The target is a phosphopantetheine-binding protein from Betaproteobacteria.

Target sequence: MNLLFSEEAASLASHIETSAYLAPGELVSTAPLFSAGIIDSMSLIELIAFTEKRFDIRVPAEDITLDNWDSLERILAYIARKRG

Starting binder: SLKKLGNTKEGRIMRNLYKAIPIILYFRAAEENKGKVSQDEVIDAARELAKSAGVEDFEELKGEVRKELDILEEAGLFDPENPFERVMKVLEN

Here is the predicted structure of the unmutated complex.
Amino acid sequence: MNLLFSEEAASLASHIETSAYLAPGELVSTAPLFSAGIIDSMSLIELIAFTEKRFDIRVPAEDITLDNWDSLERILAYIARKRG
Amino acid sequence: SLKKLGNTKEGRIMRNLYKAIPIILYFRAAEENKGKVSQDEVIDAARELAKSAGVEDFEELKGEVRKELDILEEAGLFDPENPFERVMKVLEN
């Protein structure tokens, strides 16, 4: 399944753009987010909660890592692994 | 290897990540227990995750984490009927 082109992925990208004060469509899927300071810890918490609700998954605390969460690409790959 | 939550760029990133984890755990415990949450249990779980990840100085964050949890509890934001979005707006202010 390729989540990069779904409406769910578009809503996730839009959520991140809003949190990062980026214009619609400005988010580069490989761009570092948390480690680059583009989003802070509170935005990360909100992003995880949004993702759980939007994609109907549960993110265990051990999965909250930069490898999984520090870019749109990484988050979408993580979601694909959790769903399937 | 051991990781320090210190003044380096990497240390500040990890410190901010490990401040977020207890808050997420608290929200989940509140959801599961209809608002009844032990801060000590949440902090203990976060400490164990930090330890398993090689973060050696989580105890330096404990006071800061407890202060934020107290603020969320005082505001009543761990009510099972309060969505994350409303809580996050309070924390952002």

Every structure and every effect on binding described here is a computed prediction, not a measurement.

The first mutant, I13Y+N16R, scores far below the starting design. In the binder's first helix, Ile13 rests against the target's Phe34 and Ser35, and Asn16 also meets Phe34. With tyrosine and arginine there, the model finds no reliable placement for the binder. The larger side chains may crowd this patch, though neither can be blamed individually.

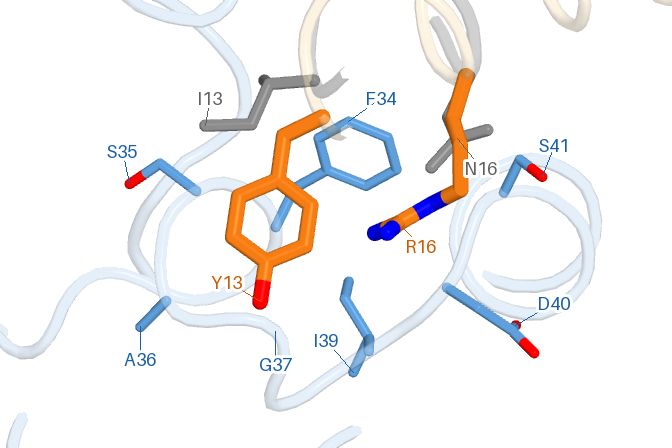
I13Y+N16R near target Phe34, Ser35 and Ser41, with old side chains in gray, new ones in orange and target residues in blue. Dashes in these pictures mark polar contacts in a single prediction; only those that persist from model to model count as bonds in the text.

P22L+L91H scores above the starting design and becomes the running best. Position 22, in the first helix, makes no lasting contact with the target as either residue, while His91 in the fourth helix lies against target Met42, as leucine did. Binder Ala20 gains a contact with target Ser41 and binder Ile21 with target Ile64, although binder Glu31 loses its salt bridge to target Arg58. Removing a proline could steady the helix, but the pair does not reveal which substitution matters.

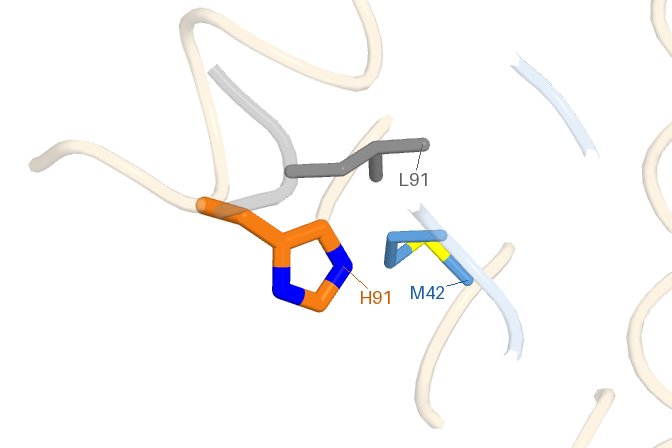
L91H beside target Met42.

N16W is expected to hurt badly. The binder's Asn16 touches target Phe34 and hydrogen-bonds through its backbone to target Ser41, whereas the tryptophan mutant has no dependable binding pose. A backbone that close to the target probably leaves little room for a bulky ring, which would also fit the earlier arginine result.

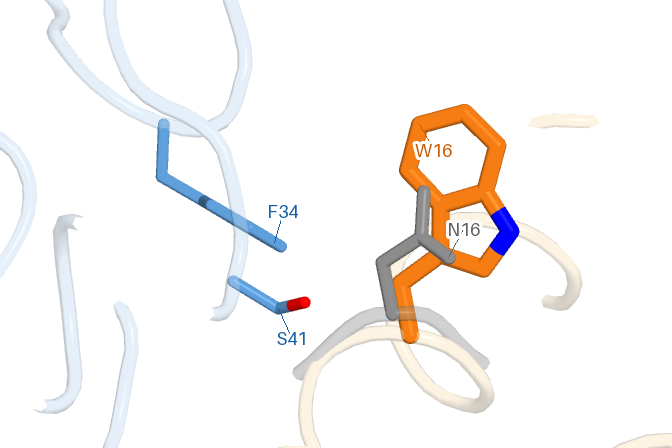
N16W next to target Phe34 and Ser41.

With D57N+H91L, the design scores below the running best. Binder position 57, in a loop, stays clear of the target, and the restored Leu91 does not keep the histidine's contact with target Met42. Binder Phe84 and Met88 also let go of target Ile45 and Glu46, respectively. This end of the binder seems to loosen, but either substitution could be responsible.

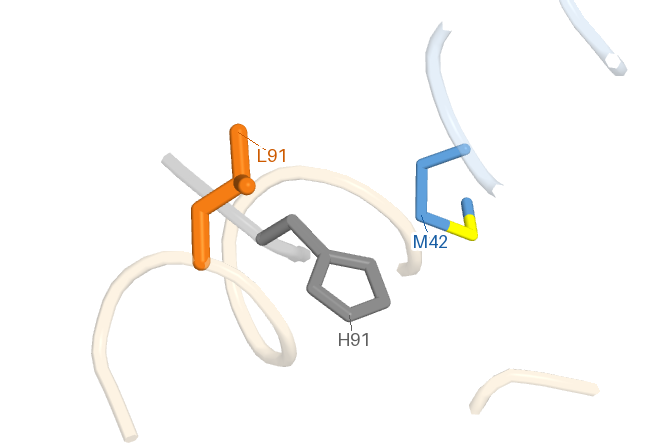
H91L and target Met42.

A20L scores far below the running best. Ala20, in the binder's first helix, nestles against target Ser41 and Ile45, and with leucine the complex can no longer be modelled with confidence. Alanine's methyl group probably suits a spot where the helices approach closely, so a larger side chain could push them apart.

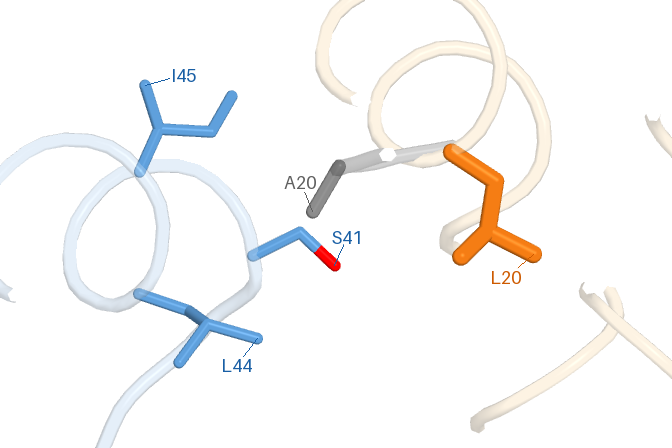
A20L facing target Ser41, Leu44 and Ile45.

The pair I13D+L25Y is also expected to hurt greatly. Both substitutions alter nonpolar contacts of the binder's first helix, Ile13 with target Phe34 and Ser35 and Leu25 with target Ala61, and no convincing pose remains. Aspartate would put a charge against an aromatic ring, and tyrosine may be too large beside Ala61. Either could account for the loss.

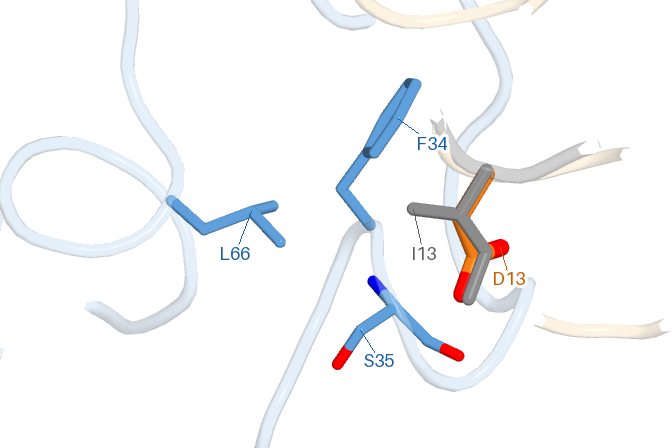
I13D near target Phe34, Ser35 and Leu66.

I24A leaves the design scoring far below the running best. The binder's Ile24, also in the first helix, fits against target Ile45 and Ile48, while the alanine mutant cannot be placed reliably. Trimming the side chain presumably leaves a gap over this hydrophobic patch.

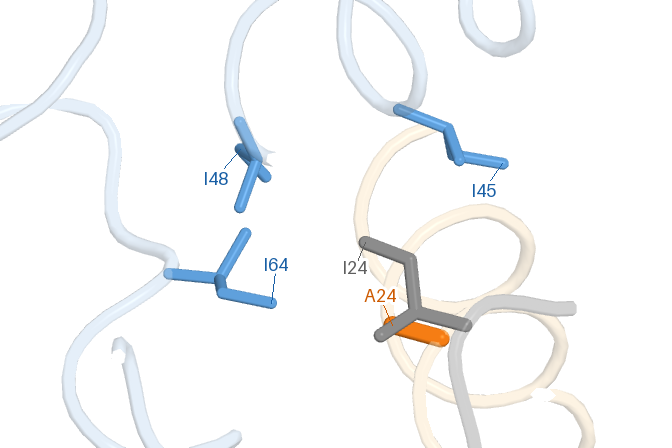
I24A opposite target Ile45, Ile48 and Ile64.

I24Y is expected to help, and this mutant becomes the running best. Tyrosine keeps the contacts with target Ile45 and Ile48, reaches target Ile64, and forms hydrogen bonds to target Glu52 and the backbone of target Val59. Its shape appears well matched to the site, with a ring to cover the isoleucines and a hydroxyl for the polar groups beyond. Binder Phe27 now meets target Met42 and Ile45, while binder His91 leaves Met42.

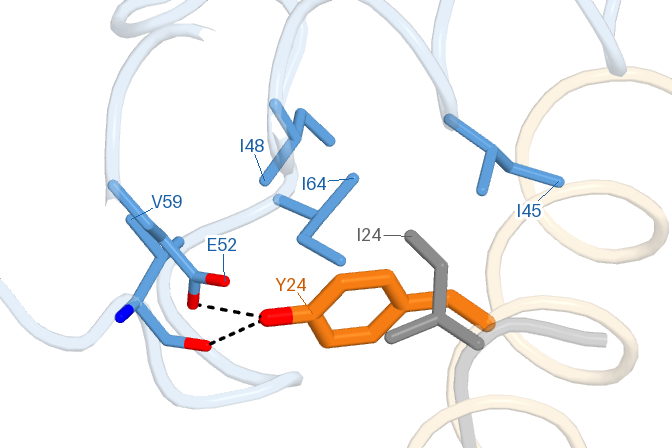
I24Y among target Ile45, Ile48, Glu52, Val59 and Ile64.

On this background, H91L scores above the running best and takes its place. His91 had no stable partner, whereas leucine settles against target Phe50, Lys53 and Arg54, probably favored by the aromatic ring and the nonpolar stems of the basic residues. Salt bridges appear between binder Glu31 and target Lys53 and between binder Arg86 and target Glu46. Some contacts go, including the hydrogen bonds from binder Asn16 to target Ser41 and from binder Tyr24 to target Val59. The same substitution was part of a poorer mutant earlier, so its value may depend on the rest of the sequence.

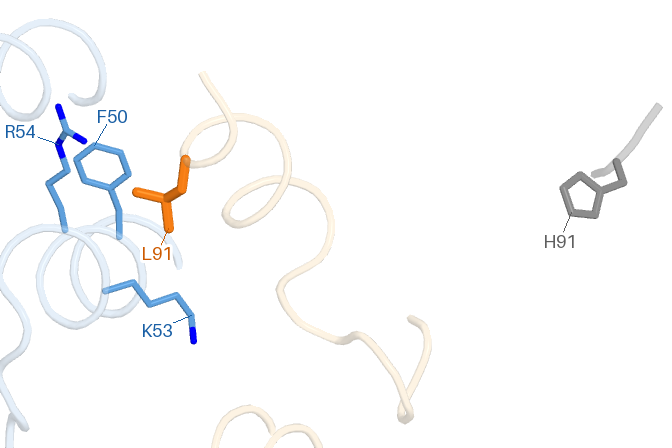
H91L with target Phe50, Lys53 and Arg54, the old binder laid onto the new pose.

D57N on its own is expected to hurt severely. Neither aspartate nor asparagine in this binder loop engages the target, so direct contacts do not explain the result. Elsewhere, binder Tyr24 regains its hydrogen bond to target Val59 as binder Arg28 loses its own, and binder Met14 and Phe27 part from target Leu66 and Met42. The effect may be indirect, and it suggests that D57N contributed to the earlier loss alongside H91L.

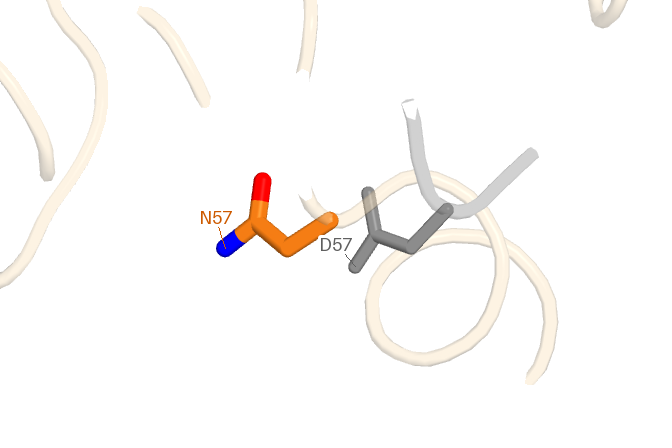
D57N, with no target residue close enough to be drawn.

Y24I+R66L scores well below the running best, by a large margin. Isoleucine still touches target Ile45 and Ile48, but gives up the tyrosine's contact with target Ile64 and its hydrogen bond to target Glu52. Binder position 66, in the third helix, has no steady contact before or after. Position 24 is the likelier cause, although this mutant cannot separate the two.

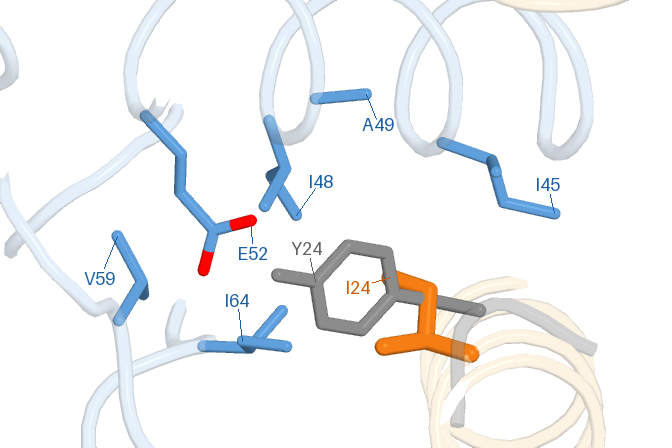
Y24I near target Ile45, Ile48, Glu52 and Ile64.

G63A+L72I scores about level with the running best, which is kept. Both sites are in the binder's third helix. Position 63 remains out of contact with the target, and Ile72 lies against target Met42 just as leucine did. Exchanging one aliphatic side chain for another of equal size seems to preserve the fit.

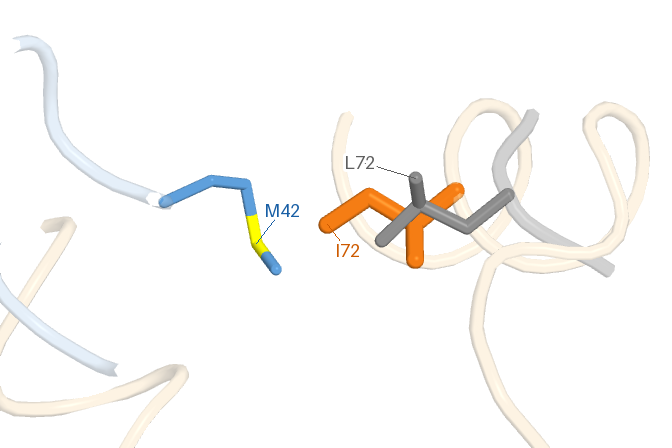
L72I beside target Met42.

The mutant Y24I+L25E is expected to hurt. Binder position 24 again loses its hold on target Ile64 and Glu52. Glu25 keeps the leucine's contact with target Ala61, but alanine offers nothing to pair with its charge. New contacts from binder Ala20 to target Leu44 and from binder Met88 to target Ala49 evidently do not make up the difference.

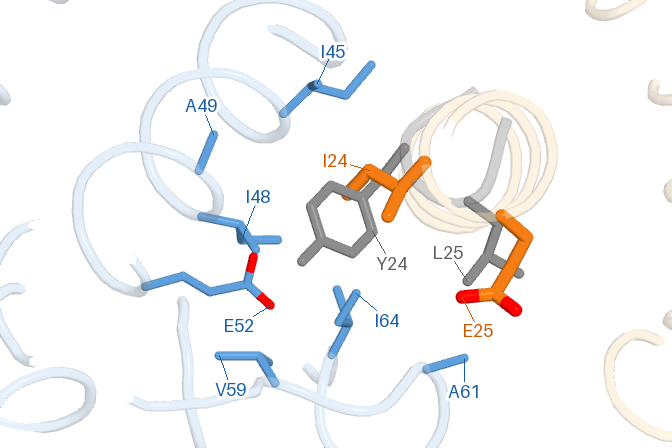
Y24I+L25E with target Ile45, Ile48, Glu52, Ala61 and Ile64.

Y24I alone scores far below the running best. The links to target Ile64 and Glu52 vanish, and binder Met14, Phe27 and Arg28 slip away from target Leu66, Met42 and Arg58, respectively. This reversal is therefore enough to cause a large predicted loss without R66L. Tyrosine appears to do more than make its own contacts, perhaps setting how the whole first helix lies.

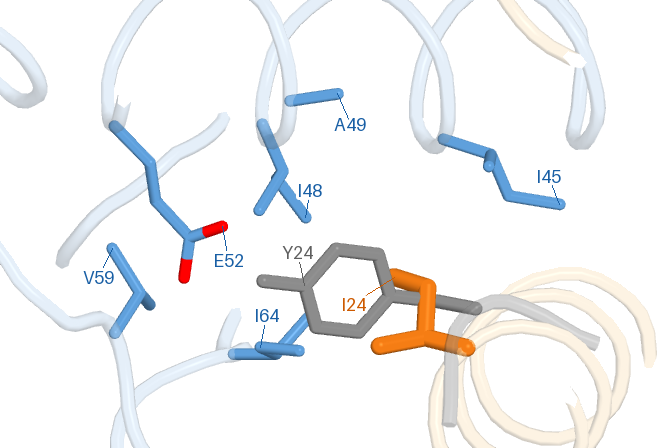
Y24I facing target Ile45, Ile48, Glu52, Val59 and Ile64.

K51E is expected to make little difference, and the running best stands. This position in the binder's second helix has no lasting contact with the target as lysine or glutamate, which probably explains why reversing its charge is tolerated.

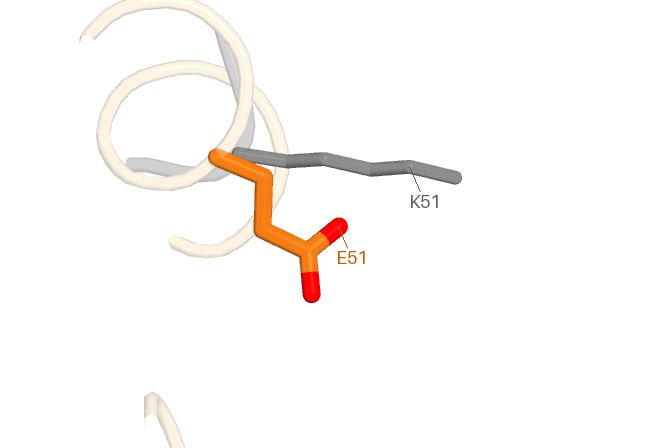
K51E, with no target residue near enough to appear.

For F84M, the outcome is a score far below the running best. Phe84, in the loop before the binder's fourth helix, rests on target Ala49 and Lys53, while methionine retains only Ala49. A flat, rigid ring probably covers the lysine's hydrocarbon stem better than a flexible chain does. Binder Met14 and Phe27 also lose their target partners, suggesting a shift that reaches the first helix.

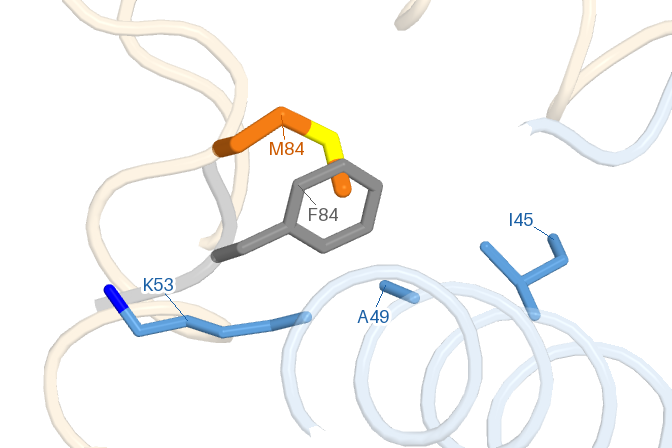
F84M near target Ile45, Ala49 and Lys53.

V87I is expected to hurt. Val87, in the binder's fourth helix, sits against target Glu46, Ala49 and Phe50, but isoleucine touches only Glu46. The salt bridge from binder Glu31 to target Lys53 goes as well. The extra methylene may be enough to unseat this helix, so a larger hydrophobic residue need not bring more contact.

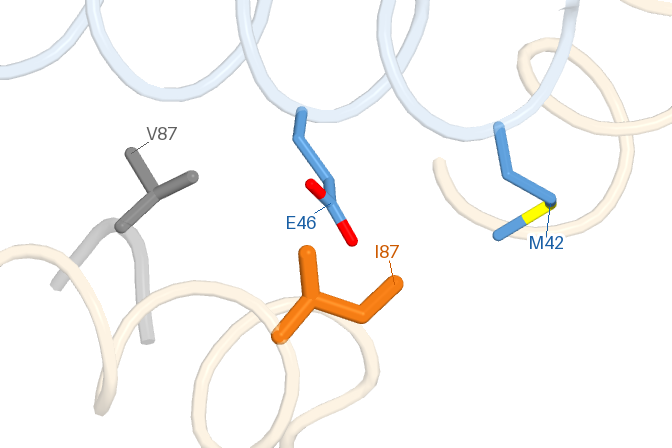
V87I with target Met42 and Glu46, the old binder laid onto the new pose.

Y24I+R47K scores below the running best. Binder position 47, in the second helix, stays positively charged and out of contact, while Ile24 once more fails to reach target Ile64 and Glu52. The missing tyrosine is the probable cause. The drop is smaller than with Y24I alone, as it was with L25E, and the contacts offer no clear reason why.

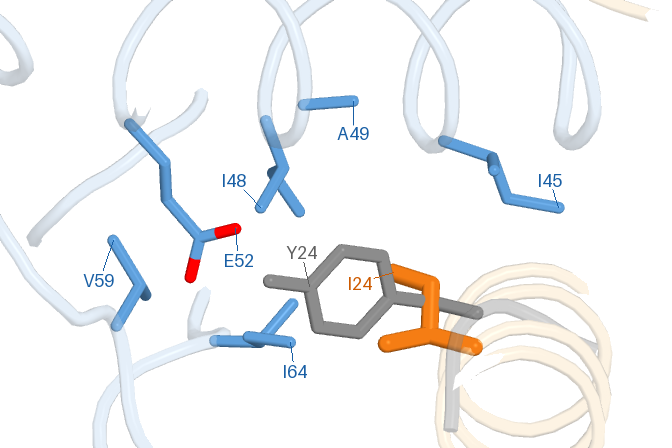
Y24I alongside target Ile45, Ile48, Ala49, Glu52 and Ile64.

L72H is expected to hurt considerably. Histidine in the binder's third helix still touches target Met42, but binder Met14 and Val87 lose target Leu66 and Phe50, and binder Arg28 loses its hydrogen bond to target Val59. Since isoleucine was tolerated here alongside G63A, the position seems to prefer an aliphatic side chain to a polar ring.

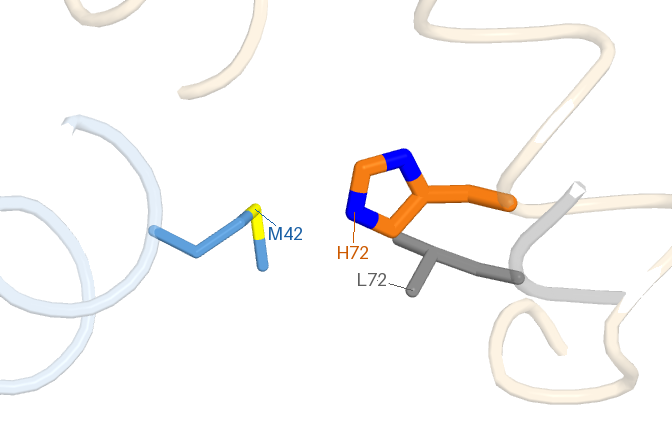
L72H against target Met42.

The best design overall is the one reached by applying H91L after I24Y. It scores far above the starting design, and its interface is modelled with confidence. Because position 91 has returned to leucine, it differs from the start only by P22L+I24Y.

Final binder: SLKKLGNTKEGRIMRNLYKAILIYLYFRAAEENKGKVSQDEVIDAARELAKSAGVEDFEELKGEVRKELDILEEAGLFDPENPFERVMKVLEN

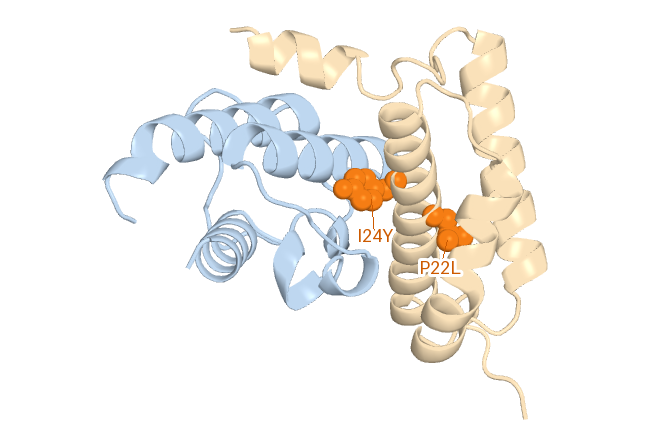
The whole final complex, with the target in pale blue, the binder in pale orange and the side chains that differ from the start as orange spheres.

The predictions favor a binder that lays its first helix across the target's hydrophobic surface, from Phe34 over Ile45 and Ile48 to Ile64. The clearest preference is for tyrosine at binder position 24, covering those isoleucines and hydrogen-bonding to target Glu52. Isoleucine does less well there, and alanine less well than isoleucine. The same helix wants a small residue at position 20 and a compact one such as asparagine at 16. Binder Ile13 and Leu25 are worth keeping, and Leu22 accompanies the gains, although none of these was tested alone.

On the adjoining target surface around Ala49, Phe50 and Lys53, the predictions favor an aromatic ring at binder position 84, a compact valine at 87 and, once Tyr24 is present, leucine at 91. Binder position 72 should stay aliphatic against target Met42. Around these nonpolar contacts, binder Arg28, Glu31, Glu32 and Arg86 form modelled salt bridges with target Glu52, Lys53, Arg58 and Glu46, respectively, though none of them was varied.

The changes to avoid are added bulk at binder positions 16, 20 and 87, removal of the rings at 24 and 84, and a polar ring at 72. Lying outside the interface does not make a position safe to change: the predictions tolerate a charge reversal at binder position 51, yet strongly favor keeping Asp57.